The target was a HigA2-like helix-turn-helix domain-containing protein from Pseudomonadota. The site lay toward the C-terminal end of the sequence shown, on a patch of helices and connecting loops rich in arginine and lysine. The binder was an antibody Fv, with VH and VL each numbered sequentially. All structures and binding outcomes here came from computation, and none was measured.

Target sequence: MKNTKSVHITPVGGNVFLDLGFEPKEAALLKANSDRIISEKLAIKDSLMTELSVWIDTKKLKQAEAAEILGVTRPRVSDVINKKAFKFTIDALVDMLARTGKHVHLSVH

Starting design: VH: QVQLVQSGAELKKPGASVKLSCKASGYTFTDYDISWVKQATGQGLEWIGEILLEEDQTYYNEKFKGRATLTADKSTSTAYMELRSLRSEDSAVYFCAREGDDGTMGIWGTGTTVTVSS VL: DIQMTQSPSSLSASVGDRVTITCKASDHINNDLAWYQQKPGQAPRLLISGASSLQTGVPSRFSGSGTGKDYTLTISSLQPEDFATYYCQQDRTIQYTFGGGTKVEIK

This is the structural model for those sequences.
Amino acid sequence: MKNTKSVHITPVGGNVFLDLGFEPKEAALLKANSDRIISEKLAIKDSLMTELSVWIDTKKLKQAEAAEILGVTRPRVSDVINKKAFKFTIDALVDMLARTGKHVHLSVH
Amino acid sequence: QVQLVQSGAELKKPGASVKLSCKASGYTFTDYDISWVKQATGQGLEWIGEILLEEDQTYYNEKFKGRATLTADKSTSTAYMELRSLRSEDSAVYFCAREGDDGTMGIWGTGTTVTVSS
Amino acid sequence: DIQMTQSPSSLSASVGDRVTITCKASDHINNDLAWYQQKPGQAPRLLISGASSLQTGVPSRFSGSGTGKDYTLTISSLQPEDFATYYCQQDRTIQYTFGGGTKVEIK
Repeated sequence: MKNTKSVHITPVGGNVFLDLGFEPKEAALLKANSDRIISEKLAIKDSLMTELSVWIDTKKLKQAEAAEILGVTRPRVSDVINKKAFKFTIDALVDMLARTGKHVHLSVH
Repeated sequence: QVQLVQSGAELKKPGASVKLSCKASGYTFTDYDISWVKQATGQGLEWIGEILLEEDQTYYNEKFKGRATLTADKSTSTAYMELRSLRSEDSAVYFCAREGDDGTMGIWGTGTTVTVSS
Repeated sequence: DIQMTQSPSSLSASVGDRVTITCKASDHINNDLAWYQQKPGQAPRLLISGASSLQTGVPSRFSGSGTGKDYTLTISSLQPEDFATYYCQQDRTIQYTFGGGTKVEIK
């Protein structure tokens, strides 16, 4: 008796919870919740990176000058401007904003 | 004069390991990320991984995770990529690439050919 | 992972022709797209970043456009040195992916 599943690759846009054996309705709910959490984290990062980008533009800073103030390397400043959210944690972006003199406040509803 | 000079061709047997080098010059080594890219003969490009030199952080293509290791020696401005448990499909040209000012792969190394045969 | 579908896989063209190469992403990449040129035996050369930003030293006959999932590289008047293979690449996600390439050959 085969107790080991063949290698299964989830198609692009597929539902990994179906592959793990959850019922279709439960798998859809689990995927929807997972997708929502990822989207919310990305939205927070996008907002923080937008504030940093506005600050760089307002201060007319070259990327190297901004990097020195923000305490990061110049490639990370380029990543902020180009919204490469996966290169940053929320913590790192908050630390960078603090170095601009801005204060980050969070509200949850 | 920004340059990435890669080590010479390698001939390996299946199951062996290879460690490729990429020596950087003409800039401050830790100011830029370095990626590694595979191109099998007559095939397209496949990203292997990236090392963030100042942060000492690495990212890997999941296909290579567990077999590829990216390291660097800051004193010699040299990046390394080690690939373990070599198979015939690992025969390829391997490039290192430095990011440009816009975070893309703007500066490419000369490439190192790895041949895996019994 | 975001899949990049590049078309055509090859094309034949004459000097002076307008050439268009397309690249479709499986998900939105917010203009996080680069175009590379590669000649046989050479490393790739970055042409365009951010979907439309031409790199220094790249001739103005090259241009990039597109949004969302659909991106285009255009060569307005093909020159002899433009016969090469072209790749798109997304860098929206940590898992960078390349298109399959488009080989531009002499008709």

In the starting model, VH Asp33, Glu50, Glu55 and Asp101 formed salt bridges among the target's Arg74, Arg76 and Lys87. VL Asp32 and Asp91 paired with target Lys84, while VL Ile94 and Tyr96 rested on target Phe86. Each mutant was built on the baseline, the best design up to that point, and compared with it.

The first mutant combined VH tyrosine 32 to serine, glutamate 55 to aspartate and glycine 103 to alanine with VL tyrosine 96 to phenylalanine. It was predicted to destabilize the complex, and no reliable binding geometry emerged. The tyrosines had lain against target Arg74 and Phe86, Glu55 had paired with Arg76, and Gly103 had grazed Ser78. Losing a ring or shortening an acid could have mattered, but the effects were inseparable.

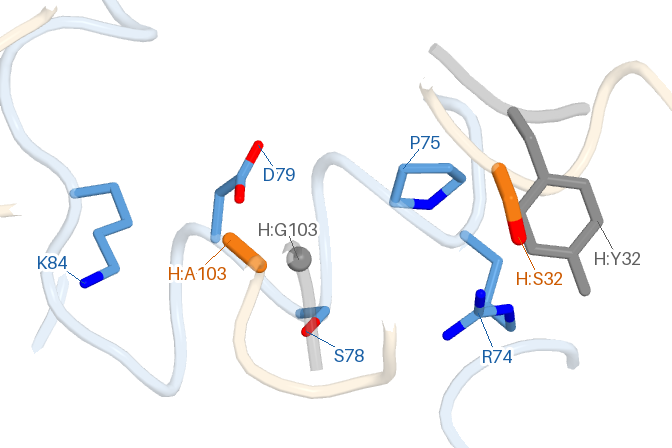
VH glycine 103 to alanine and tyrosine 32 to serine near target Arg74, Pro75, Ser78 and Asp79, with old side chains gray, new ones orange and target residues blue. These views use one predicted model apiece and draw its polar contacts as dashes; the text follows the consensus of the predictions, so the two can differ.

VH leucine 52 to tyrosine, aspartate 101 to histidine and aspartate 102 to asparagine, together with VL arginine 92 to methionine, were also predicted to destabilize the complex. The model could not place this antibody with confidence. Asp101, in CDR-H3, had made a salt bridge to target Arg74 and a backbone hydrogen bond to Ser78. The other residues had only brushed the target, making Asp101 a plausible but unproven source of the loss.

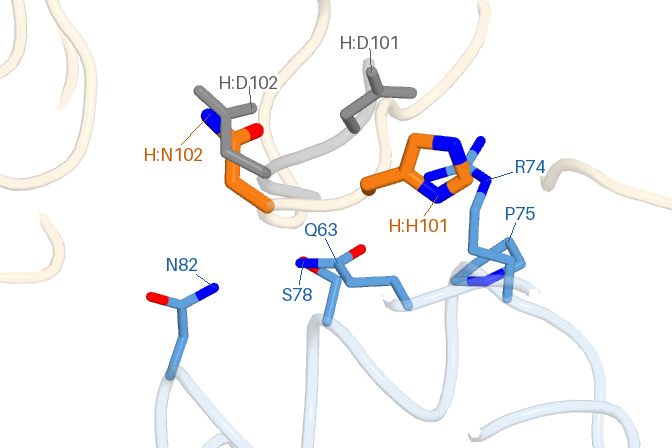
VH aspartate 101 to histidine and aspartate 102 to asparagine, overlaid on the earlier pose near target Arg74, Ser78 and Asn82.

Changing VH aspartate 101 to phenylalanine alone left the predicted stability about the same. The salt bridge disappeared, but the ring lay against target Arg74 and Pro75, and the backbone bond to Ser78 survived. An unfavorable approach of VH Asp33 to target Asp79 also went away. Packing apparently made up for the lost charge, and the baseline stayed as it was.

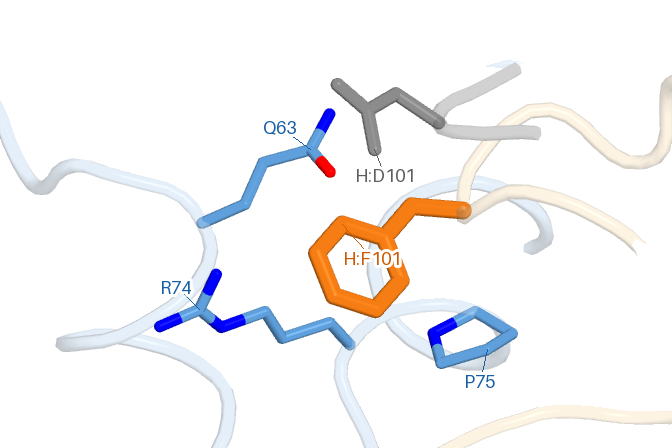
VH aspartate 101 to phenylalanine beside target Gln63, Arg74 and Pro75.

VH aspartate 101 to alanine was predicted to destabilize the complex, leaving no dependable pose. A methyl group could offer target Arg74 neither a countercharge nor a broad surface, which suggested that this position needed one or the other.

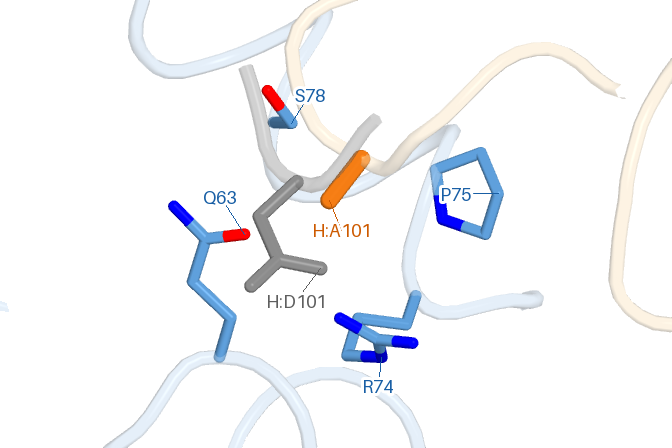
VH aspartate 101 to alanine near target Arg74, Pro75 and Ser78.

In CDR-L3, VL threonine 93 to asparagine made little difference to predicted stability. Both small polar side chains only skimmed target Phe86, consistent with a peripheral position. The mutation was not kept.

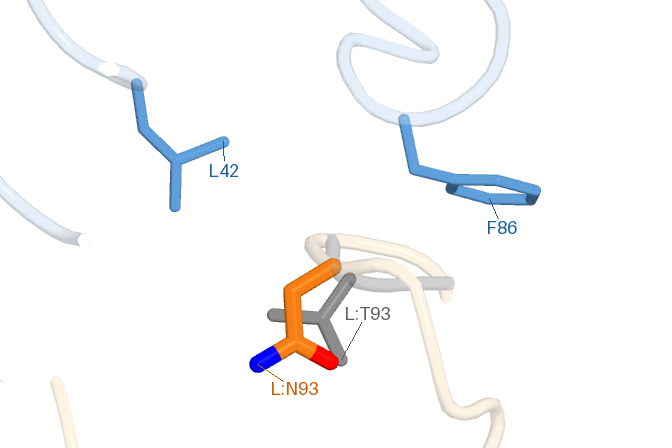
VL threonine 93 to asparagine near target Leu42 and Phe86, with the old binder overlaid on the new pose.

With VH aspartate 101 to serine, the prediction was a less stable complex without a well-defined pose. Serine was polar, but short and uncharged, so like alanine it probably could not replace the interaction with target Arg74.

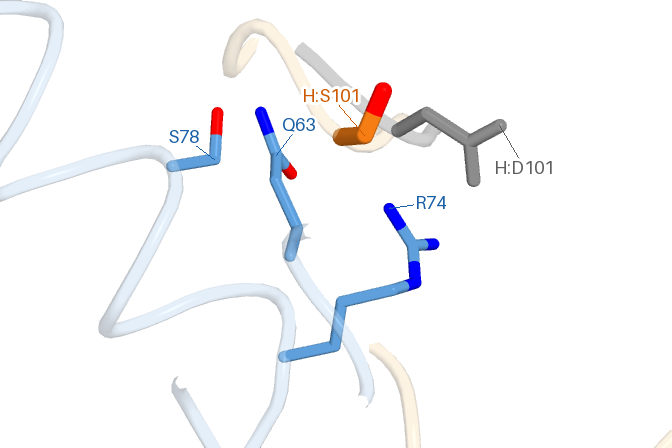
VH aspartate 101 to serine near target Gln63, Arg74 and Ser78.

VH aspartate 33 to proline was predicted to destabilize the complex, and the docking became uncertain. This CDR-H1 aspartate had bridged target Arg76 and Lys87, which apparently outweighed its closeness to the like-charged Asp79. Proline removed the charge and may also have distorted the loop.

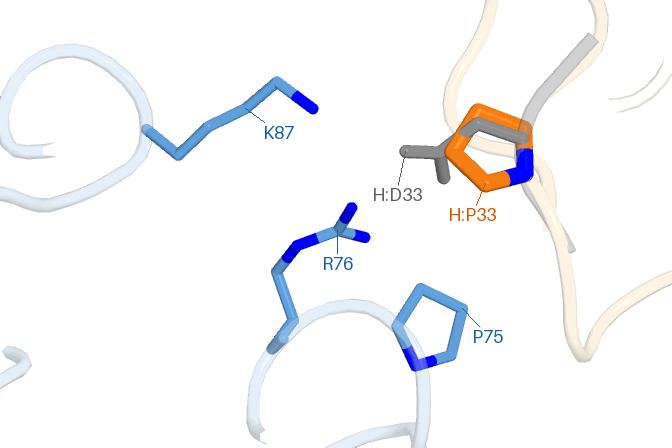
VH aspartate 33 to proline, overlaid on the earlier pose near target Pro75, Arg76 and Lys87.

Pairing VH leucine 52 to arginine with VL threonine 93 to glycine gave a predicted destabilization, again with no trustworthy pose. The original residues had made only glancing contact with target Arg76 and Phe86, respectively. A positive charge beside Arg76 could have been repulsive, or glycine could have loosened CDR-L3.

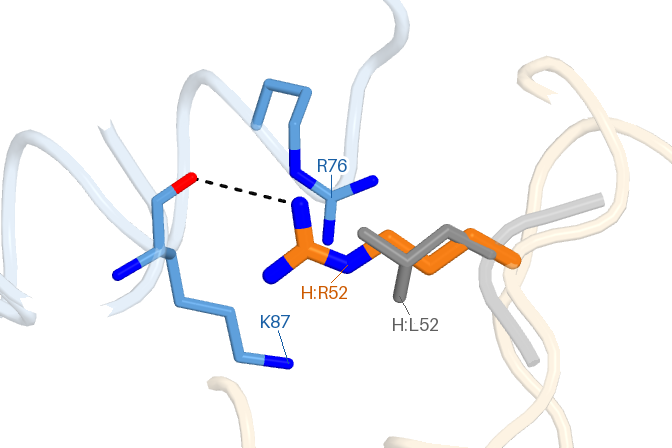
VH leucine 52 to arginine near target Arg76 and Lys87.

The next mutant carried VH leucine 52 to glutamate, glutamate 99 to alanine and aspartate 101 to asparagine, plus VL tyrosine 96 to aspartate. It was predicted to destabilize the complex and could not be docked reliably. It gave up the charge facing target Arg74, the ring against Phe86, and an acid at the edge of Pro75 and Lys87. New acids elsewhere evidently did not compensate, although no single mutation could be blamed.

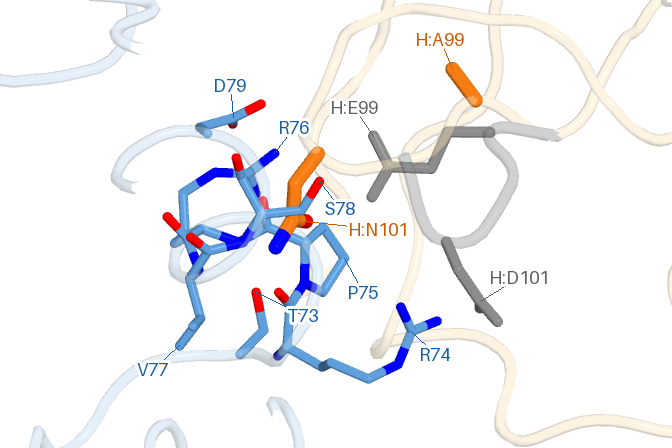
VH aspartate 101 to asparagine and glutamate 99 to alanine, overlaid on the earlier pose along target Thr73 to Asp79.

VL isoleucine 94 to glutamate was predicted to stabilize the complex greatly, and became the new baseline. Glutamate lay against target Phe86 just as isoleucine had, and VH Asp33 no longer sat close to target Asp79. An extra negative charge may have suited this basic site, but Glu94 formed no salt bridge, and the contacts did not explain so large a gain.

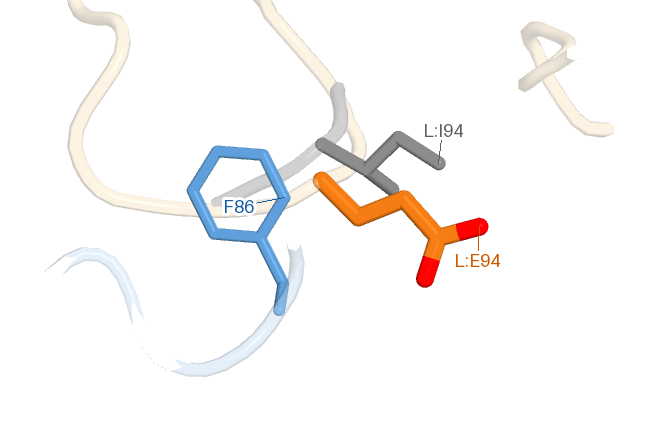
VL isoleucine 94 to glutamate beside target Phe86.

On that background, VH glutamate 50 to tryptophan, leucine 52 to glycine, aspartate 101 to phenylalanine and aspartate 102 to glutamine were predicted to destabilize the complex severely. No credible pose remained. Glu50 had paired with target Lys87, Leu52 had leaned on Arg76, and Asp101 had paired with Arg74, while Asp102 only grazed Ser78. Phe101 had been tolerated alone in the starting design, so the accompanying mutations, or the combined loss of negative charge, were the likelier cause.

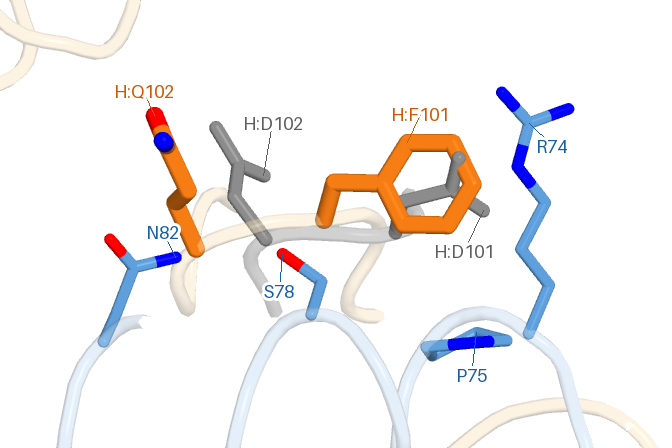
VH aspartate 101 to phenylalanine and aspartate 102 to glutamine near target Arg74, Pro75, Ser78 and Asn82.

VH glutamate 55 to phenylalanine with glycine 103 to serine was predicted to stabilize the complex, and both were carried forward. In CDR-H2, position 55 traded its salt bridge to target Arg76 for packing on Thr89 and Ala92. Ser103 formed a hydrogen bond to target Asp79, where glycine had made no consistent contact. The antibody also shifted, bringing VH Asp31 and Tyr32 onto target Thr73, and Tyr32 onto Pro75, while VH Leu52, Glu54 and Tyr59 lost packing contacts. The gain could have come from either mutation or both.

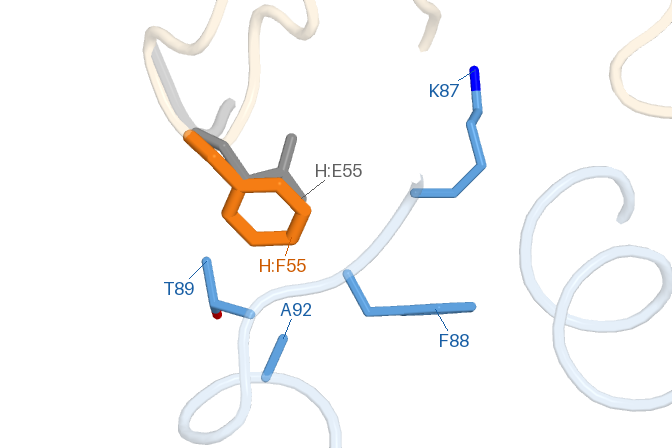
VH glutamate 55 to phenylalanine near target Lys87, Phe88, Thr89 and Ala92, with the old binder overlaid on the new pose.

A less stable complex was predicted for VH tyrosine 32 to phenylalanine, phenylalanine 55 to tyrosine, glycine 100 to alanine and serine 103 to valine. Phe32 kept target Pro75 but lost Thr73, Tyr55 kept Ala92 but lost Thr89, and Ala100 stayed marginal. Valine had no hydroxyl to offer target Asp79, and VL Asp32 lost its packing on Lys84. Together these losses seemed to outweigh a regained salt bridge between VH Asp101 and target Arg74.

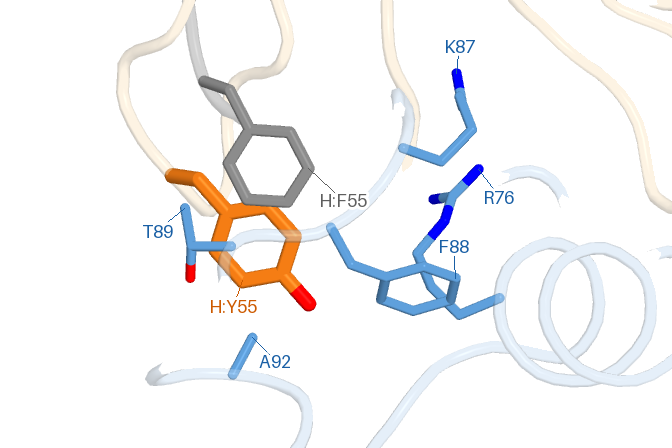
VH phenylalanine 55 to tyrosine near target Arg76, Phe88, Thr89 and Ala92.

Reverting VH serine 103 to glycine, alongside VL threonine 93 to serine, was predicted to destabilize the complex. The hydrogen bond to target Asp79 vanished and the antibody shifted. VH Asp31 and Tyr32 left target Thr73 and VH Phe55 left Thr89, although VH Leu52 and Glu54 picked up contacts. VL position 93 still only brushed Phe86, so the comparison suggested, without isolating it, that Ser103 helped set the orientation.

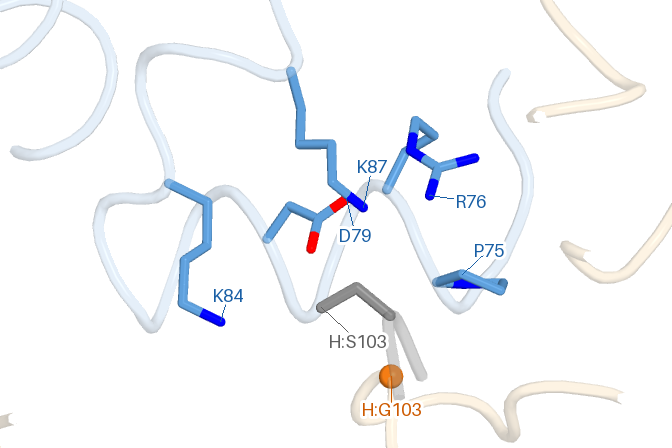
VH serine 103 to glycine near target Pro75, Arg76 and Asp79.

VH aspartate 31 to asparagine, glutamine 57 to methionine and threonine 58 to isoleucine, with VL aspartate 32 to serine, were predicted to stabilize the complex and formed the new baseline. Asn31 added a backbone hydrogen bond to target Thr73, which VH Glu54 now also hydrogen bonded. Met57 spread across target Lys87, Phe88 and Thr89, where glutamine had found no lasting contact, while position 58 remained unengaged. The costs were the VL Asp32 salt bridge to Lys84 and the packing of VH Tyr32 on Thr73 and Phe55 on Thr89. The added nonpolar contact and hydrogen bonding plausibly outweighed these, though credit could not be divided.

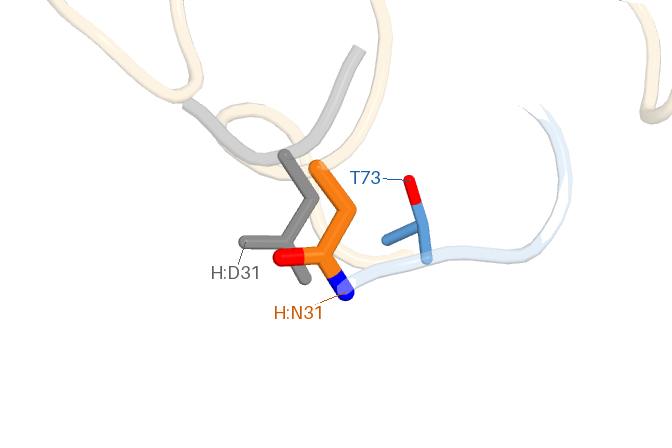
VH aspartate 31 to asparagine beside target Thr73.

Introducing VH asparagine 31 to tyrosine and VL serine 32 to tryptophan led to a predicted destabilization. Tyr31 still touched target Thr73 but lost the hydrogen bond. Trp32 packed on target Asn82 and Lys84, yet the backbone hydrogen bonds linking VL Asp91 to Lys84 and VL Arg92 to Asn82 and Lys83 disappeared. The added bulk may have displaced these close polar contacts.

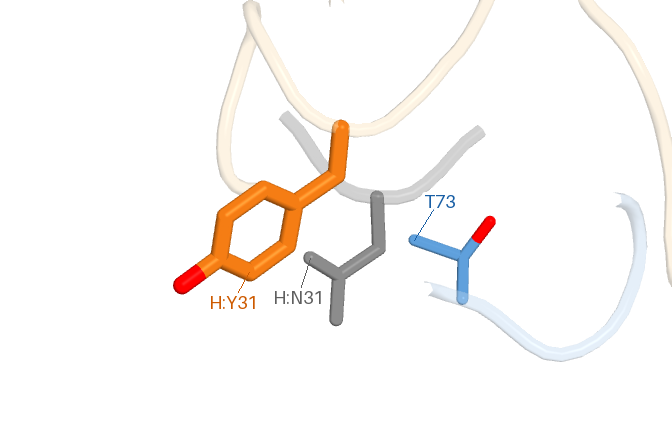
VH asparagine 31 to tyrosine beside target Thr73.

The best design therefore carried VH Asn31, Phe55, Met57, Ile58 and Ser103 with VL Ser32 and Glu94. It had a confidently modelled interface and was predicted to form a far more stable complex than the starting antibody.

Final design: VH: QVQLVQSGAELKKPGASVKLSCKASGYTFTNYDISWVKQATGQGLEWIGEILLEFDMIYYNEKFKGRATLTADKSTSTAYMELRSLRSEDSAVYFCAREGDDSTMGIWGTGTTVTVSS VL: DIQMTQSPSSLSASVGDRVTITCKASDHINNSLAWYQQKPGQAPRLLISGASSLQTGVPSRFSGSGTGKDYTLTISSLQPEDFATYYCQQDRTEQYTFGGGTKVEIK

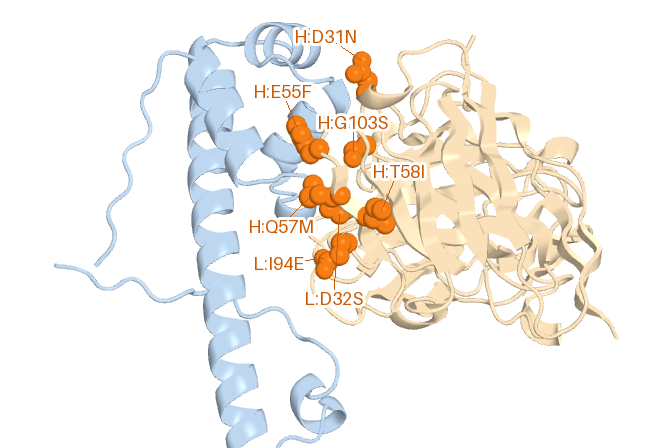
The whole final complex, with the target pale blue, the binder pale orange and side chains that differed from the start as orange spheres.

Overall, the predictions favored acids placed against the target's basic residues: VH Asp33, Glu50, Glu54 and Glu99 around Arg76 and Lys87, VH Asp101 at Arg74, and VL Asp91 at Lys84. An aromatic ring was an acceptable substitute at VH 101. Around that charged center, the favored designs put nonpolar VH Phe55 and Met57 over target Phe88, Thr89 and Ala92, and a small hydrogen bond donor, VH Ser103, at Asp79. VH Asn31 and Glu54 hydrogen bonded to target Thr73, while VH Tyr59 and VL Glu94 and Tyr96 covered Phe86. Glutamate at VL 94 was the clearest single predicted gain.

The predictions argued against alanine or serine at VH 101 and proline at VH 33. Less certainly, since the mutations came in groups, they disfavored stripping several acids from the center, placing arginine beside target Arg76, losing the hydroxyl at VH 103, and putting bulky rings at VH 31 and VL 32.